The target was bacterial aspartate 1-decarboxylase, the enzyme that converts aspartate to β-alanine. Its site was a surface of loops, strands and a stretch of helix, approached by an antibody Fv. The structures and binding effects described here, however plausible, were computed predictions and were not measured.

Target sequence: MMRTIAKSKLHGLRVTATDLNYGGSLTLDADLLKAADLVAGERVQVVNLNNGHRLETYVIEGPAGSGECILNGPAALRGSPGDIVHVISYGLYPDGEDTRGLPKSVVVDESNRPLPG

Starting design: VH: DVQLQESGPSLVKPSQTLSLTCSVTGDSISVSSWSWIRKFPGNRLEYMGFVYSDGSTSYNPSLKSRISITRDTSKNQYYLDLNSVTTEDTATYYCANRPLAYWGQGTLVTVSA VL: DIVLTQSPATLSVTPGNSVSLSCRASQSVSIRLHWYQQKSHESPRLLIKYISQSASGIPSRFSGSGSGTDFTLSINSVETEDFGMYFCQQHSEDPWTFGGGTKLEIK

Structure prediction before any mutation:
């Protein structure tokens, strides 16, 4: 049996822009992707703390160090610049695999830079 | 708050290497990306390149054979070396974070015989 | 490289009047267009990000608009502190590039 287990979580990202006229996705700074063990195209959930919306989309890479967190296409209707979101990824793990250390939690500062730790 | 401060010589002779230091306070350079920009006389700005959080670099192709950006995470500093300078490299040099939201004060470097 | 062409090169204005500064990109930059102000002897200051979003602490008389390749910075009722250089900057493709600037000066 395979279980869907939270793999990583980006905590407290600030939405930097929305782009309704782009294909549906979430743009994240490449440094954030690396910190959260994400690759372009990976499925994520986005939870918006300002309005309570939850959505599912895939990530695309934004410029490294930009702090970008952009809600694109239909995702743009689920938030506004300045909103705080969490971004959660999931993995498939065989039953009995040791997942006790998951998810990898990444906290960011007010400029969306990953904090050490 | 993040603060950046450039330091280095204000005068460099042609054919020498221009070397500058950016000292960063209020943030760790090991967790994000950091840039060098210059402003020529006549107000033209050029993005020179940056160093990634893992220490790898990306350079403006116009400078690729002459530019080197390095860092010392223990000192929280990153550096610009520009080789084989000419008078056309006279400019005010800025360090900044990758998004260009925080800039140093700038340092004028004159390349002259 | 994406070329950003700013016009006019110099704009003379009497304080209290409104102005518009133009930036045209050689290809689409999507929403990735910022505006910077640089006064004499100062570092560039971020004014507008992502076409139309005010940066922190920027007076409301500054606004941005545009899409794709054509962008405008508007300054409503120019104040004496607004004189200086204005640059657009794209971060859609590396290397990131700046426009040639518009000098805003007193008429």
């Amino acid at each position: 049996m395979m279980r869907t287990i939270a793999k990583s979580k980006l905590h407290g990202l600030r939405v930097t822009a929305t782009d309704l006229n782009y294909g549906g996705s979430l743009t994240l700074d490449a440094d954030l992707l690396k910190a959260a063990d994400l690759v372009a195209g990976e499925r994520v959930q986005v939870v918006n703390l300002n309005n309570g919306h939850r959505l599912e989309t895939y990530v695309i890479e934004g410029p490294a160090g930009s702090g970008e967190c952009i809600l694109n296409g239909p995702a743009a209707l689920r938030g506004s610049p300045g909103d705080i979101v969490h971004v959660i990824s999931y993995g498939l793990y065989p039953d009995g695999e040791d997942t006790r250390g998951l998810p990898k939690s990444v906290v960011v500062d007010e400029s969306n830079r990953p904090l050490p730790g | 708050d993040v603060q950046l401060q450039e330091s280095g010589p204000s005068l460099v002779k042609p054919s020498q290497t221009l070397s500058l230091t950016c000292s960063v306070t209020g943030d760790s350079i090991s967790v994000s990306s950091w840039s060098w920009i210059r402003k020529f006389p006549g107000n033209r700005l050029e993005y020179m390149g940056f160093v990634y959080s893992d220490g790898s670099t990306s350079y403006n192709p116009s400078l690729k054979s002459r530019i080197s950006i390095t860092r010392d995470t223990s000192k929280n500093q990153y550096y610009l070396d520009l080789n084989s300078v000419t008078t056309e490299d006279t400019a005010t040099y800025y360090c900044a974070n990758r998004p260009l939201a925080y800039w140093g004060q700038g340092t004028l470097v004159t390349v002259s015989a | 490289d994406i070329v950003l062409t700013q016009s006019p090169a110099t704009l003379s204005v009497t304080p209290g009047n409104s102005v518009s500064l133009s930036c045209r990109a050689s290809q689409s930059v999507s929403i990735r267009l910022h505006w910077y102000q640089q006064k004499s002897h100062e570092s560039p200051r971020l004014l507008i990000k992502y076409i139309s979003q005010s940066a922190s602490g920027i007076p409301s008389r500054f606004s941005g608009s545009g899409s794709g390749t054509d962008f405008t910075l508007s300054i409503n009722s120019v104040e004496t502190e607004d004189f200086g250089m204005y640059f657009c900057q794209q971060h859609s493709e590396d290397p990131w590039t700046f426009g040639g600037g518009t000098k805003l000066e007193i008429k």

Numbering is sequential along each chain. Binder residues are marked HC (heavy chain) or LC (light chain), and unmarked residues belong to the target. At the start, the LC mainly faced T16 to D19, E68 and I70, while the HC faced D31 and K34 on the helix, the loop from A64 to S66, and R113. Each variant was built on the best design so far, called the baseline.

The first variant combined HC S32D, HC D54S and LC Y50V. HC S32 had rested against R113, HC D54 had formed a salt bridge with K34, and LC Y50, in CDR-L2, had covered T16, A17 and E68 while hydrogen bonding to E68. As modeled, the set appeared to impair binding severely. No reliable pose emerged. Valine lacks the tyrosine's reach and hydroxyl, and serine cannot form a salt bridge, but the cost could not be assigned to one substitution.

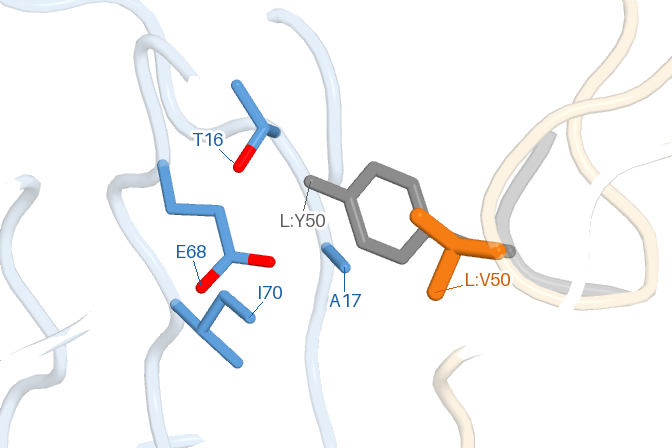
LC Y50V is overlaid on the baseline pose, with the old side chain gray, the new one orange, and target T16, A17, E68 and I70 blue. Each close-up shows one of several predicted models, with close polar atoms joined by dashes; the text follows the consensus of the predictions, so the two can differ.

The next variant carried HC S33L, HC Y102W, LC I31F and LC Y50S. HC S33 had hydrogen bonded to D31, HC Y102 had grazed S111, LC I31 had lain against D19 and I70, and LC Y50 had engaged T16, A17 and E68. With these applied, contact with the target was expected to weaken greatly. The binder could not be placed with confidence. Crowding by the larger side chains and loss of the LC tyrosine were both possible causes.

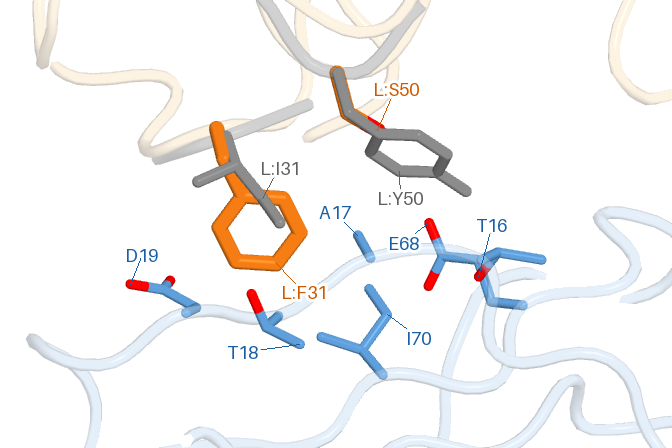
LC Y50S and LC I31F are overlaid on the baseline pose near target T16, D19, E68 and I70.

HC Y102F was paired with LC R32Y. HC Y102 had only brushed S111, whereas LC R32, in CDR-L1, had formed a salt bridge with E68. Incorporating the pair was predicted to reduce affinity. The pose was uncertain, but removing the positive charge beside E68 seemed a likelier cause than removing a peripheral hydroxyl.

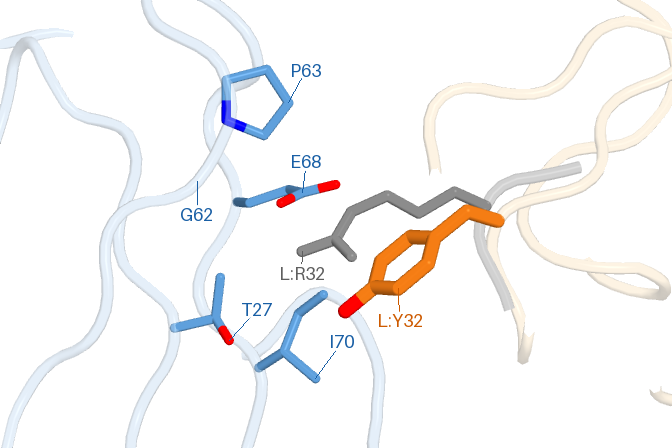
LC R32Y is shown with target P63, E68 and I70.

LC R32E alone reversed the charge of that same partner of E68. Engineered into the baseline, it loosened predicted binding. No dependable pose was available, although trading a salt bridge for two neighboring carboxylates would plausibly turn attraction into repulsion.

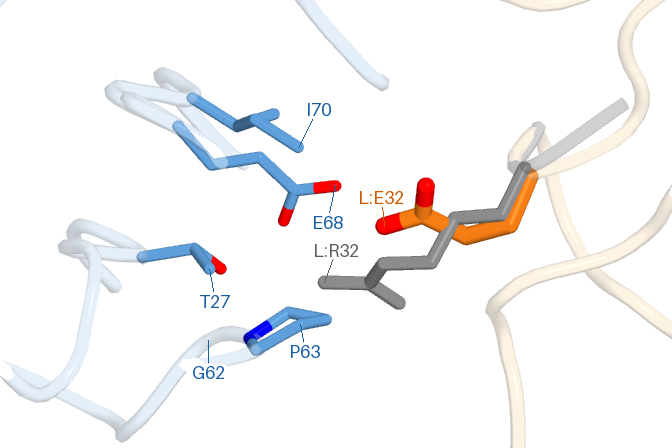
LC R32E is shown among target T27, P63, E68 and I70.

HC D54Q, HC P99R, HC Y102M and LC Y50R came together. HC D54 had paired with K34, HC P99 in CDR-H3 had sat against G65 and S66, HC Y102 had skimmed S111, and LC Y50 had spanned T16, A17 and E68. The combination likely disfavored complex formation by a wide margin. Its contacts could not be read reliably. An arginine offered to E68 in place of the tyrosine was apparently not enough to sustain this set.

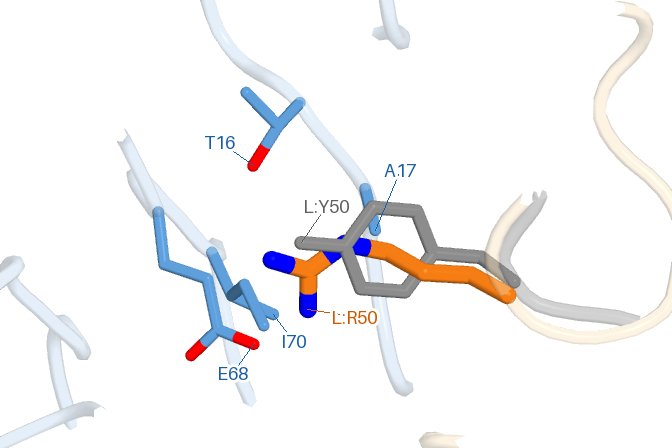
LC Y50R is overlaid on the baseline pose beside target T16, A17 and E68.

HC R98Y was combined with LC R32N. HC R98, in CDR-H3, had hydrogen bonded to the A64 backbone and leaned on G65, while LC R32 had paired with E68. In the model, these substitutions appeared to impair binding heavily. No trustworthy pose resulted. Both removed positive charge near an acidic surface, but their separate effects were unresolved.

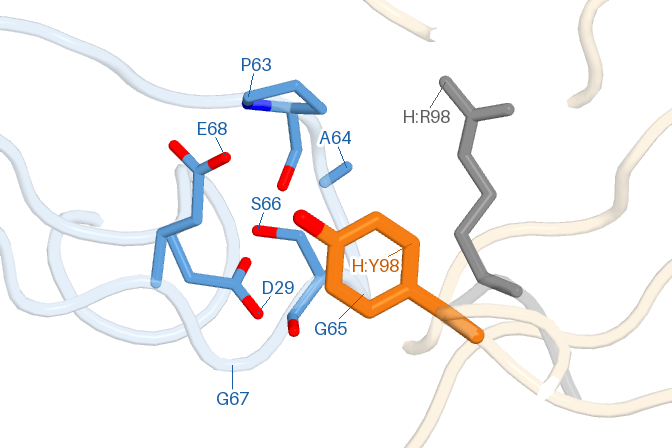
HC R98Y is overlaid on the baseline pose along target P63 to E68.

HC S33A removed the CDR-H1 hydroxyl that had hydrogen bonded to D31. Once it was applied, contact with the target was expected to strengthen, and this became the baseline. The alanine just grazed G65, HC S32 gained a hydrogen bond to R113, and LC W96 lost its contact with P63. The original hydrogen bond may have barely repaid the cost of shedding water, and alanine may have let the loop settle toward R113.

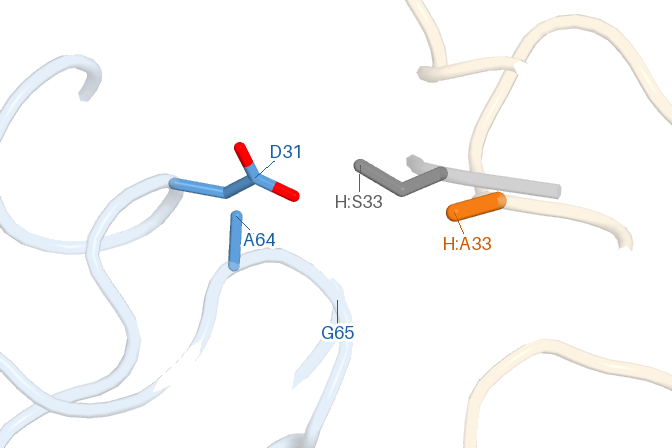
HC S33A is shown with target D31, A64 and G65.

HC S53Y enlarged a CDR-H2 residue that had lightly touched D31. Incorporating it was predicted to leave affinity about the same, so it was not kept. The tyrosine only brushed D31 and K34. HC V31 shifted from P116 to R113, while the hydrogen bond from HC S32 to R113 and the salt bridge from HC D54 to K34 disappeared. There seemed to be room for a ring, but no net benefit.

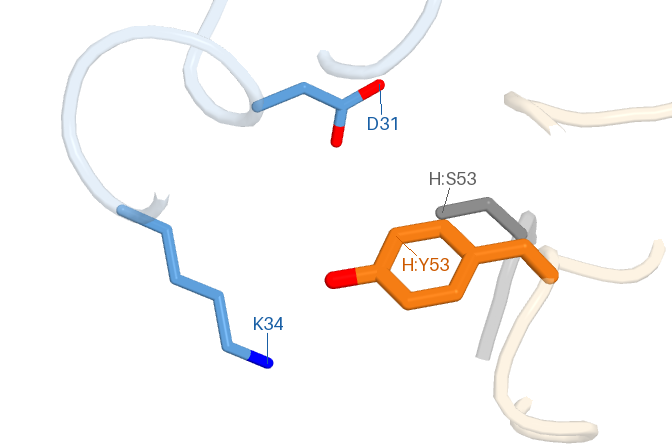
HC S53Y is shown beside target D31 and K34.

HC V31S was then tried with HC R98Y. The valine had contacted P116, and the arginine had engaged G65 and the A64 backbone. Built into the baseline, the pair tightened predicted binding and was carried forward. HC S31 hydrogen bonded to R113, and HC Y98 lay against P63 and S66 with a hydrogen bond to E68. HC Y52 also reached P63, and HC S53 bonded to D31 and the G65 backbone. These gains apparently outweighed the loss of the K34 salt bridge and of packing by HC S32 against R113 and HC P99 against S66. The earlier setback with HC R98Y may therefore have reflected LC R32N or the different background.

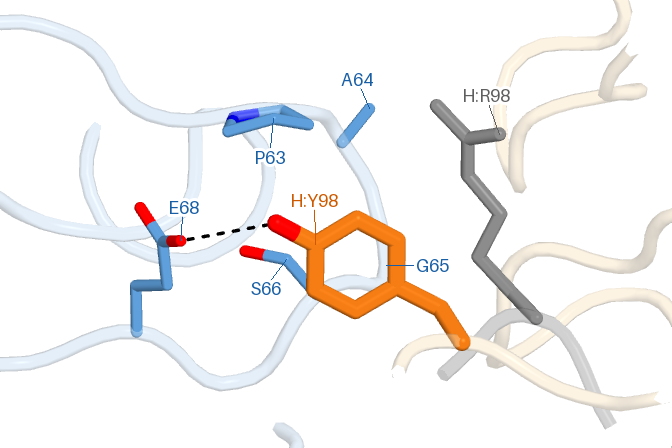
HC R98Y is shown with target P63, S66 and E68.

The following variant made HC S32G, HC Y52S and HC S53I, along with the reversion HC Y98R. HC S32 had bonded to R113, HC Y52 had covered P63 and A64, HC S53 had bonded to D31 and G65, and HC Y98 had engaged P63, S66 and E68. Together they likely favored complex formation, and all entered the baseline. HC I53 nestled against D31 and P114, and HC R98 regained its hold on A64 and G65. HC G32 scarcely met R113, and HC S52 made no lasting contact. Packing was also gained between HC P99 and S66, LC I31 and I70, and LC R32 and E68. A closer overall fit may have repaid the lost hydrogen bonds, though no substitution was isolated.

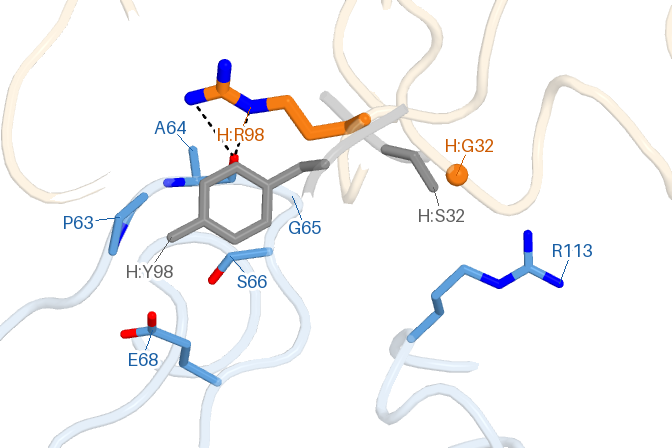
HC Y98R and HC S32G are shown with target A64, G65, E68 and R113.

HC D27G, HC S31V, LC Y50F and LC Q53K were introduced together. HC D27 had held R113 by a salt bridge and HC S31 had held it by a backbone hydrogen bond. LC Y50 had bonded to E68, and LC Q53 had bonded to the T16 backbone while touching P81. The modeled set appeared to impair binding sharply, leaving no credible pose. Glycine cannot form the salt bridge, nor phenylalanine the hydrogen bond, so both chains may have lost polar anchors at once.

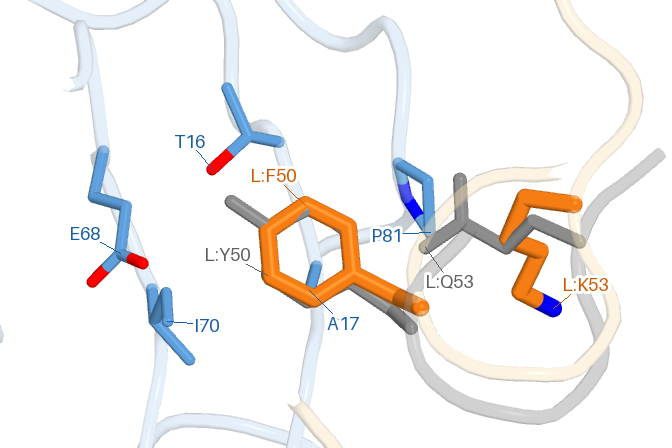
LC Y50F and LC Q53K are shown with target T16, E68 and P81.

Another variant held HC D27E, HC P99L, LC S30T and LC R32Y. HC D27 had paired with R113, HC P99 had touched S66, LC S30 had hydrogen bonded to D19, and LC R32 had lain against P63 and E68, forming a salt bridge with the latter. With these in place, contact was expected to weaken. HC E27 kept the R113 salt bridge, HC L99 still met S66, and HC A33 closed on G65. LC T30 only grazed D19, and LC Y32 rested on I70. Losing the E68 salt bridge was the likeliest cause, in keeping with the other LC R32 substitutions.

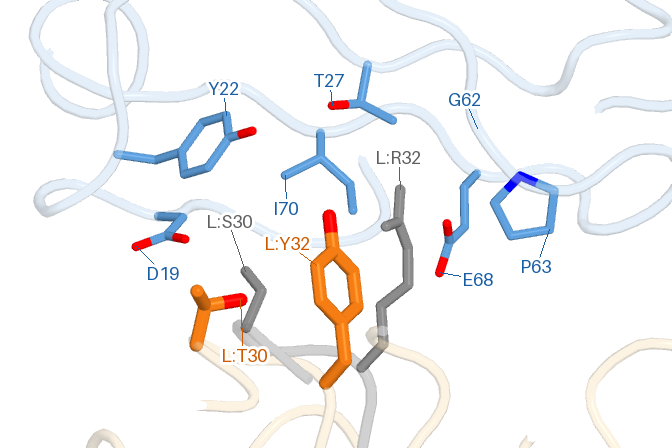
LC R32Y and LC S30T are shown with target D19, Y22, E68 and I70.

HC D27R, HC S31P, HC R98K and LC R32Q followed. The first two positions had held R113, HC R98 had engaged A64 and G65, and LC R32 had paired with E68. Incorporating them was predicted to reduce affinity drastically. No pose could be trusted. Repulsion between HC R27 and R113, added to the missing charge beside E68, was a plausible explanation.

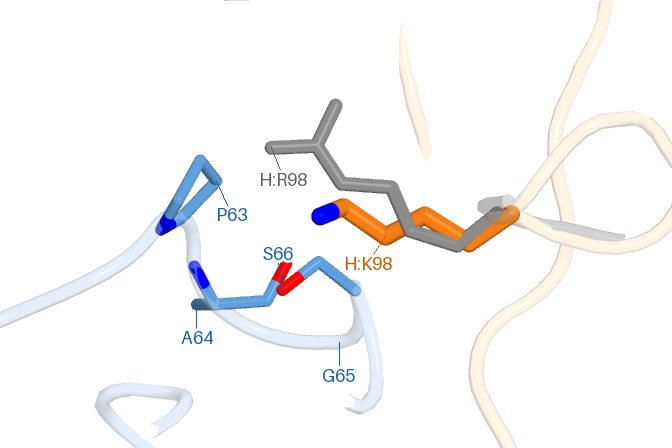
HC R98K is overlaid on the baseline pose beside target P63 to S66.

HC R98N alone replaced the arginine that had bonded to the A64 backbone and leaned on G65. Engineered into the baseline, it loosened computed binding. Asparagine made the same contacts, so these did not explain the decline. Arginine's length or charge may have contributed in less direct ways.

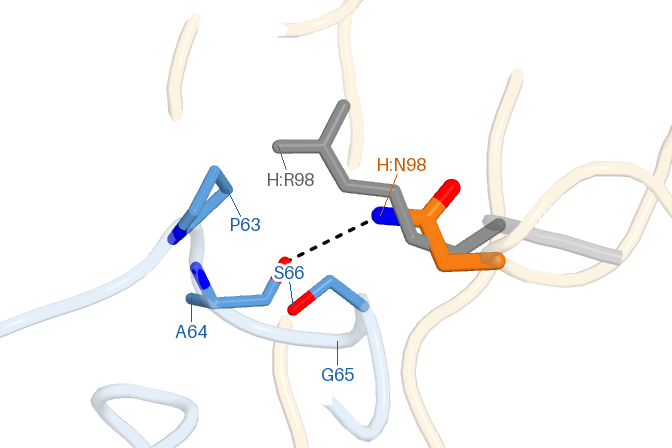
HC R98N is shown with target P63, A64, G65 and S66.

HC S31E, HC G32W, HC F50Y and HC I53K were tested as a group. HC S31 had bonded to R113, HC G32 and HC F50 had skimmed R113 and A64 respectively, and HC I53 had sat against D31 and P114. The group likely disfavored complex formation strongly. HC E31 touched P116 instead of R113, HC W32 lay on S111 and R113, HC Y50 had no stable contact, and HC K53 hardly reached P114. LC R32 also lost its packing against E68. Extra bulk in CDR-H1 may have displaced the binder.

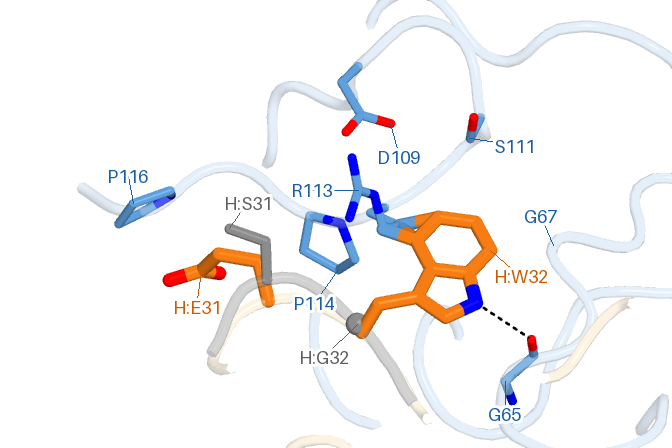
HC G32W and HC S31E are shown with target S111, R113 and P116.

HC A33G and HC I53Y were combined with LC E93K. HC A33 had grazed G65, HC I53 had contacted D31 and P114, and LC E93, in CDR-L3, had no consistent partner. As modeled, they appeared to leave binding essentially unaffected, and the baseline stayed. HC Y53 met D31 but not P114, while HC G33 and LC K93 made no lasting contact. New packing of HC S31 against R113 and LC H91 against P63 may have offset the separation of HC P99 from S66.

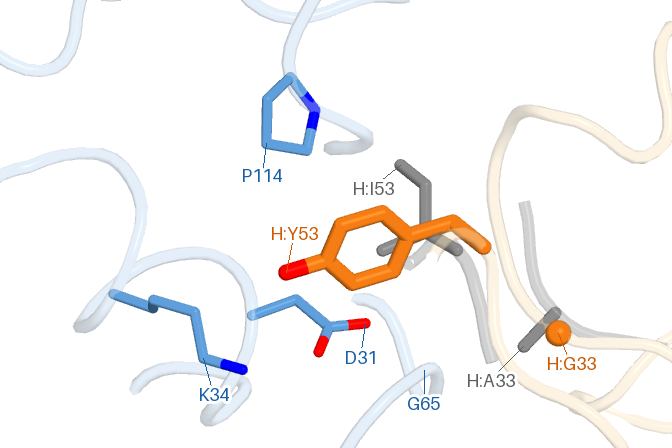
HC I53Y and HC A33G are shown with target D31, K34, G65 and P114.

HC A101V, LC S30T and LC E93K formed the next variant. Of the old residues, only LC S30 had a persistent contact, its hydrogen bond to D19. When they were applied, contact with the target was expected to strengthen, and all were retained. LC T30 now rested against Y22, perhaps because its added methyl suited the ring, although it had not done so alongside LC R32Y. HC V101 and LC K93 had no regular target contact, but could have acted through loop shape or long-range charge. The credit could not be divided.

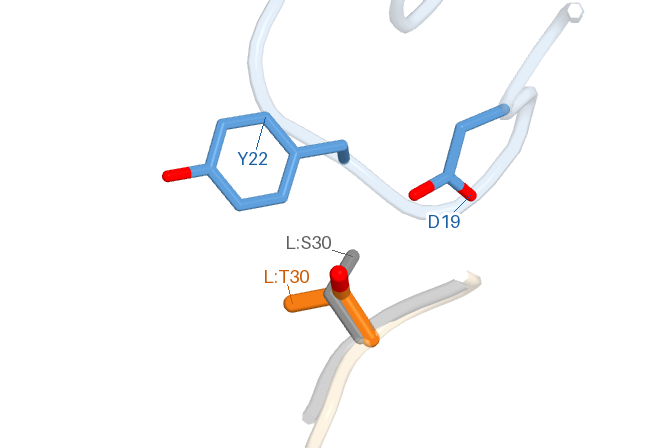
LC S30T is shown with target D19 and Y22.

LC Y50P replaced the tyrosine that had covered T16 and A17 and bonded to E68. It likely disfavored complex formation to a large degree and was not kept. No reliable pose remained. Proline offers neither the aromatic surface nor the hydroxyl, and it may also have distorted CDR-L2.

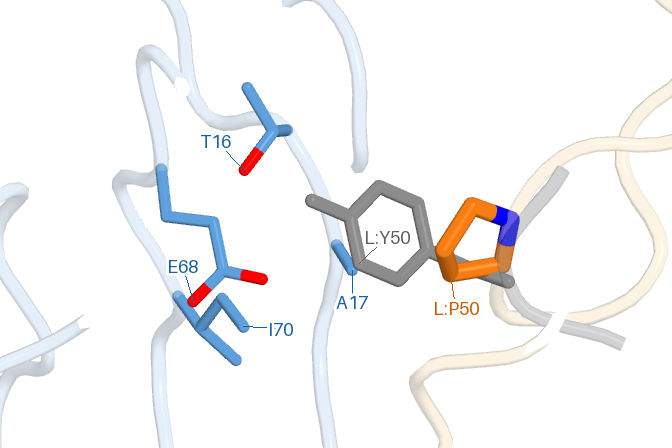
LC Y50P is overlaid on the baseline pose near target T16, A17, E68 and I70.

The best design overall carried HC V31S, HC S32G, HC S33A, HC Y52S, HC S53I, HC A101V, LC S30T and LC E93K. It was predicted to bind far better than the start, with a confidently modeled interface.

Final design: VH: DVQLQESGPSLVKPSQTLSLTCSVTGDSISSGAWSWIRKFPGNRLEYMGFVSIDGSTSYNPSLKSRISITRDTSKNQYYLDLNSVTTEDTATYYCANRPLVYWGQGTLVTVSA VL: DIVLTQSPATLSVTPGNSVSLSCRASQSVTIRLHWYQQKSHESPRLLIKYISQSASGIPSRFSGSGSGTDFTLSINSVETEDFGMYFCQQHSKDPWTFGGGTKLEIK

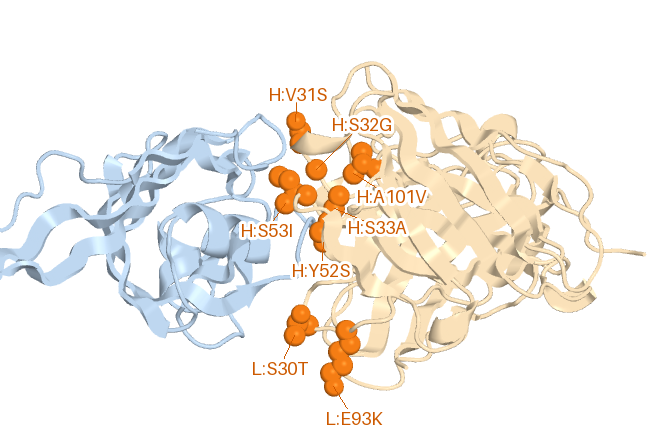
The whole final complex is shown with the target pale blue, the binder pale orange, and side chains that differ from the start as orange spheres.

The predictions favored a binder organized around E68, with arginine at LC 32 for a salt bridge, tyrosine at LC 50 for packing and a hydrogen bond, and a further hydrogen bond from LC H91, which was never varied. Every variant that replaced LC R32 or LC Y50 fared worse, although only LC R32E and LC Y50P were tested alone. Around this core, LC T30 met Y22, LC I31 supplied a nonpolar surface for D19 and I70, and LC Q53 bonded to the T16 backbone.

On the HC side, the predictions favored an acid at HC 27 facing R113 and small residues at HC 31 to 33, with alanine at HC 33 the only gain shown in isolation. Isoleucine at HC 53 fitted against D31 and P114, and tyrosine was tolerated there. HC 98 could engage the loop from P63 to S66 as arginine or tyrosine, depending on background, while the shorter asparagine fell behind arginine. The salt bridge from HC D54 to K34 was present in the final design but seemed less essential, since one improved variant lacked it. The modeled results argued against stripping E68 of its partners and, less directly, against placing positive charge opposite R113 or crowding CDR-H1 with bulky side chains.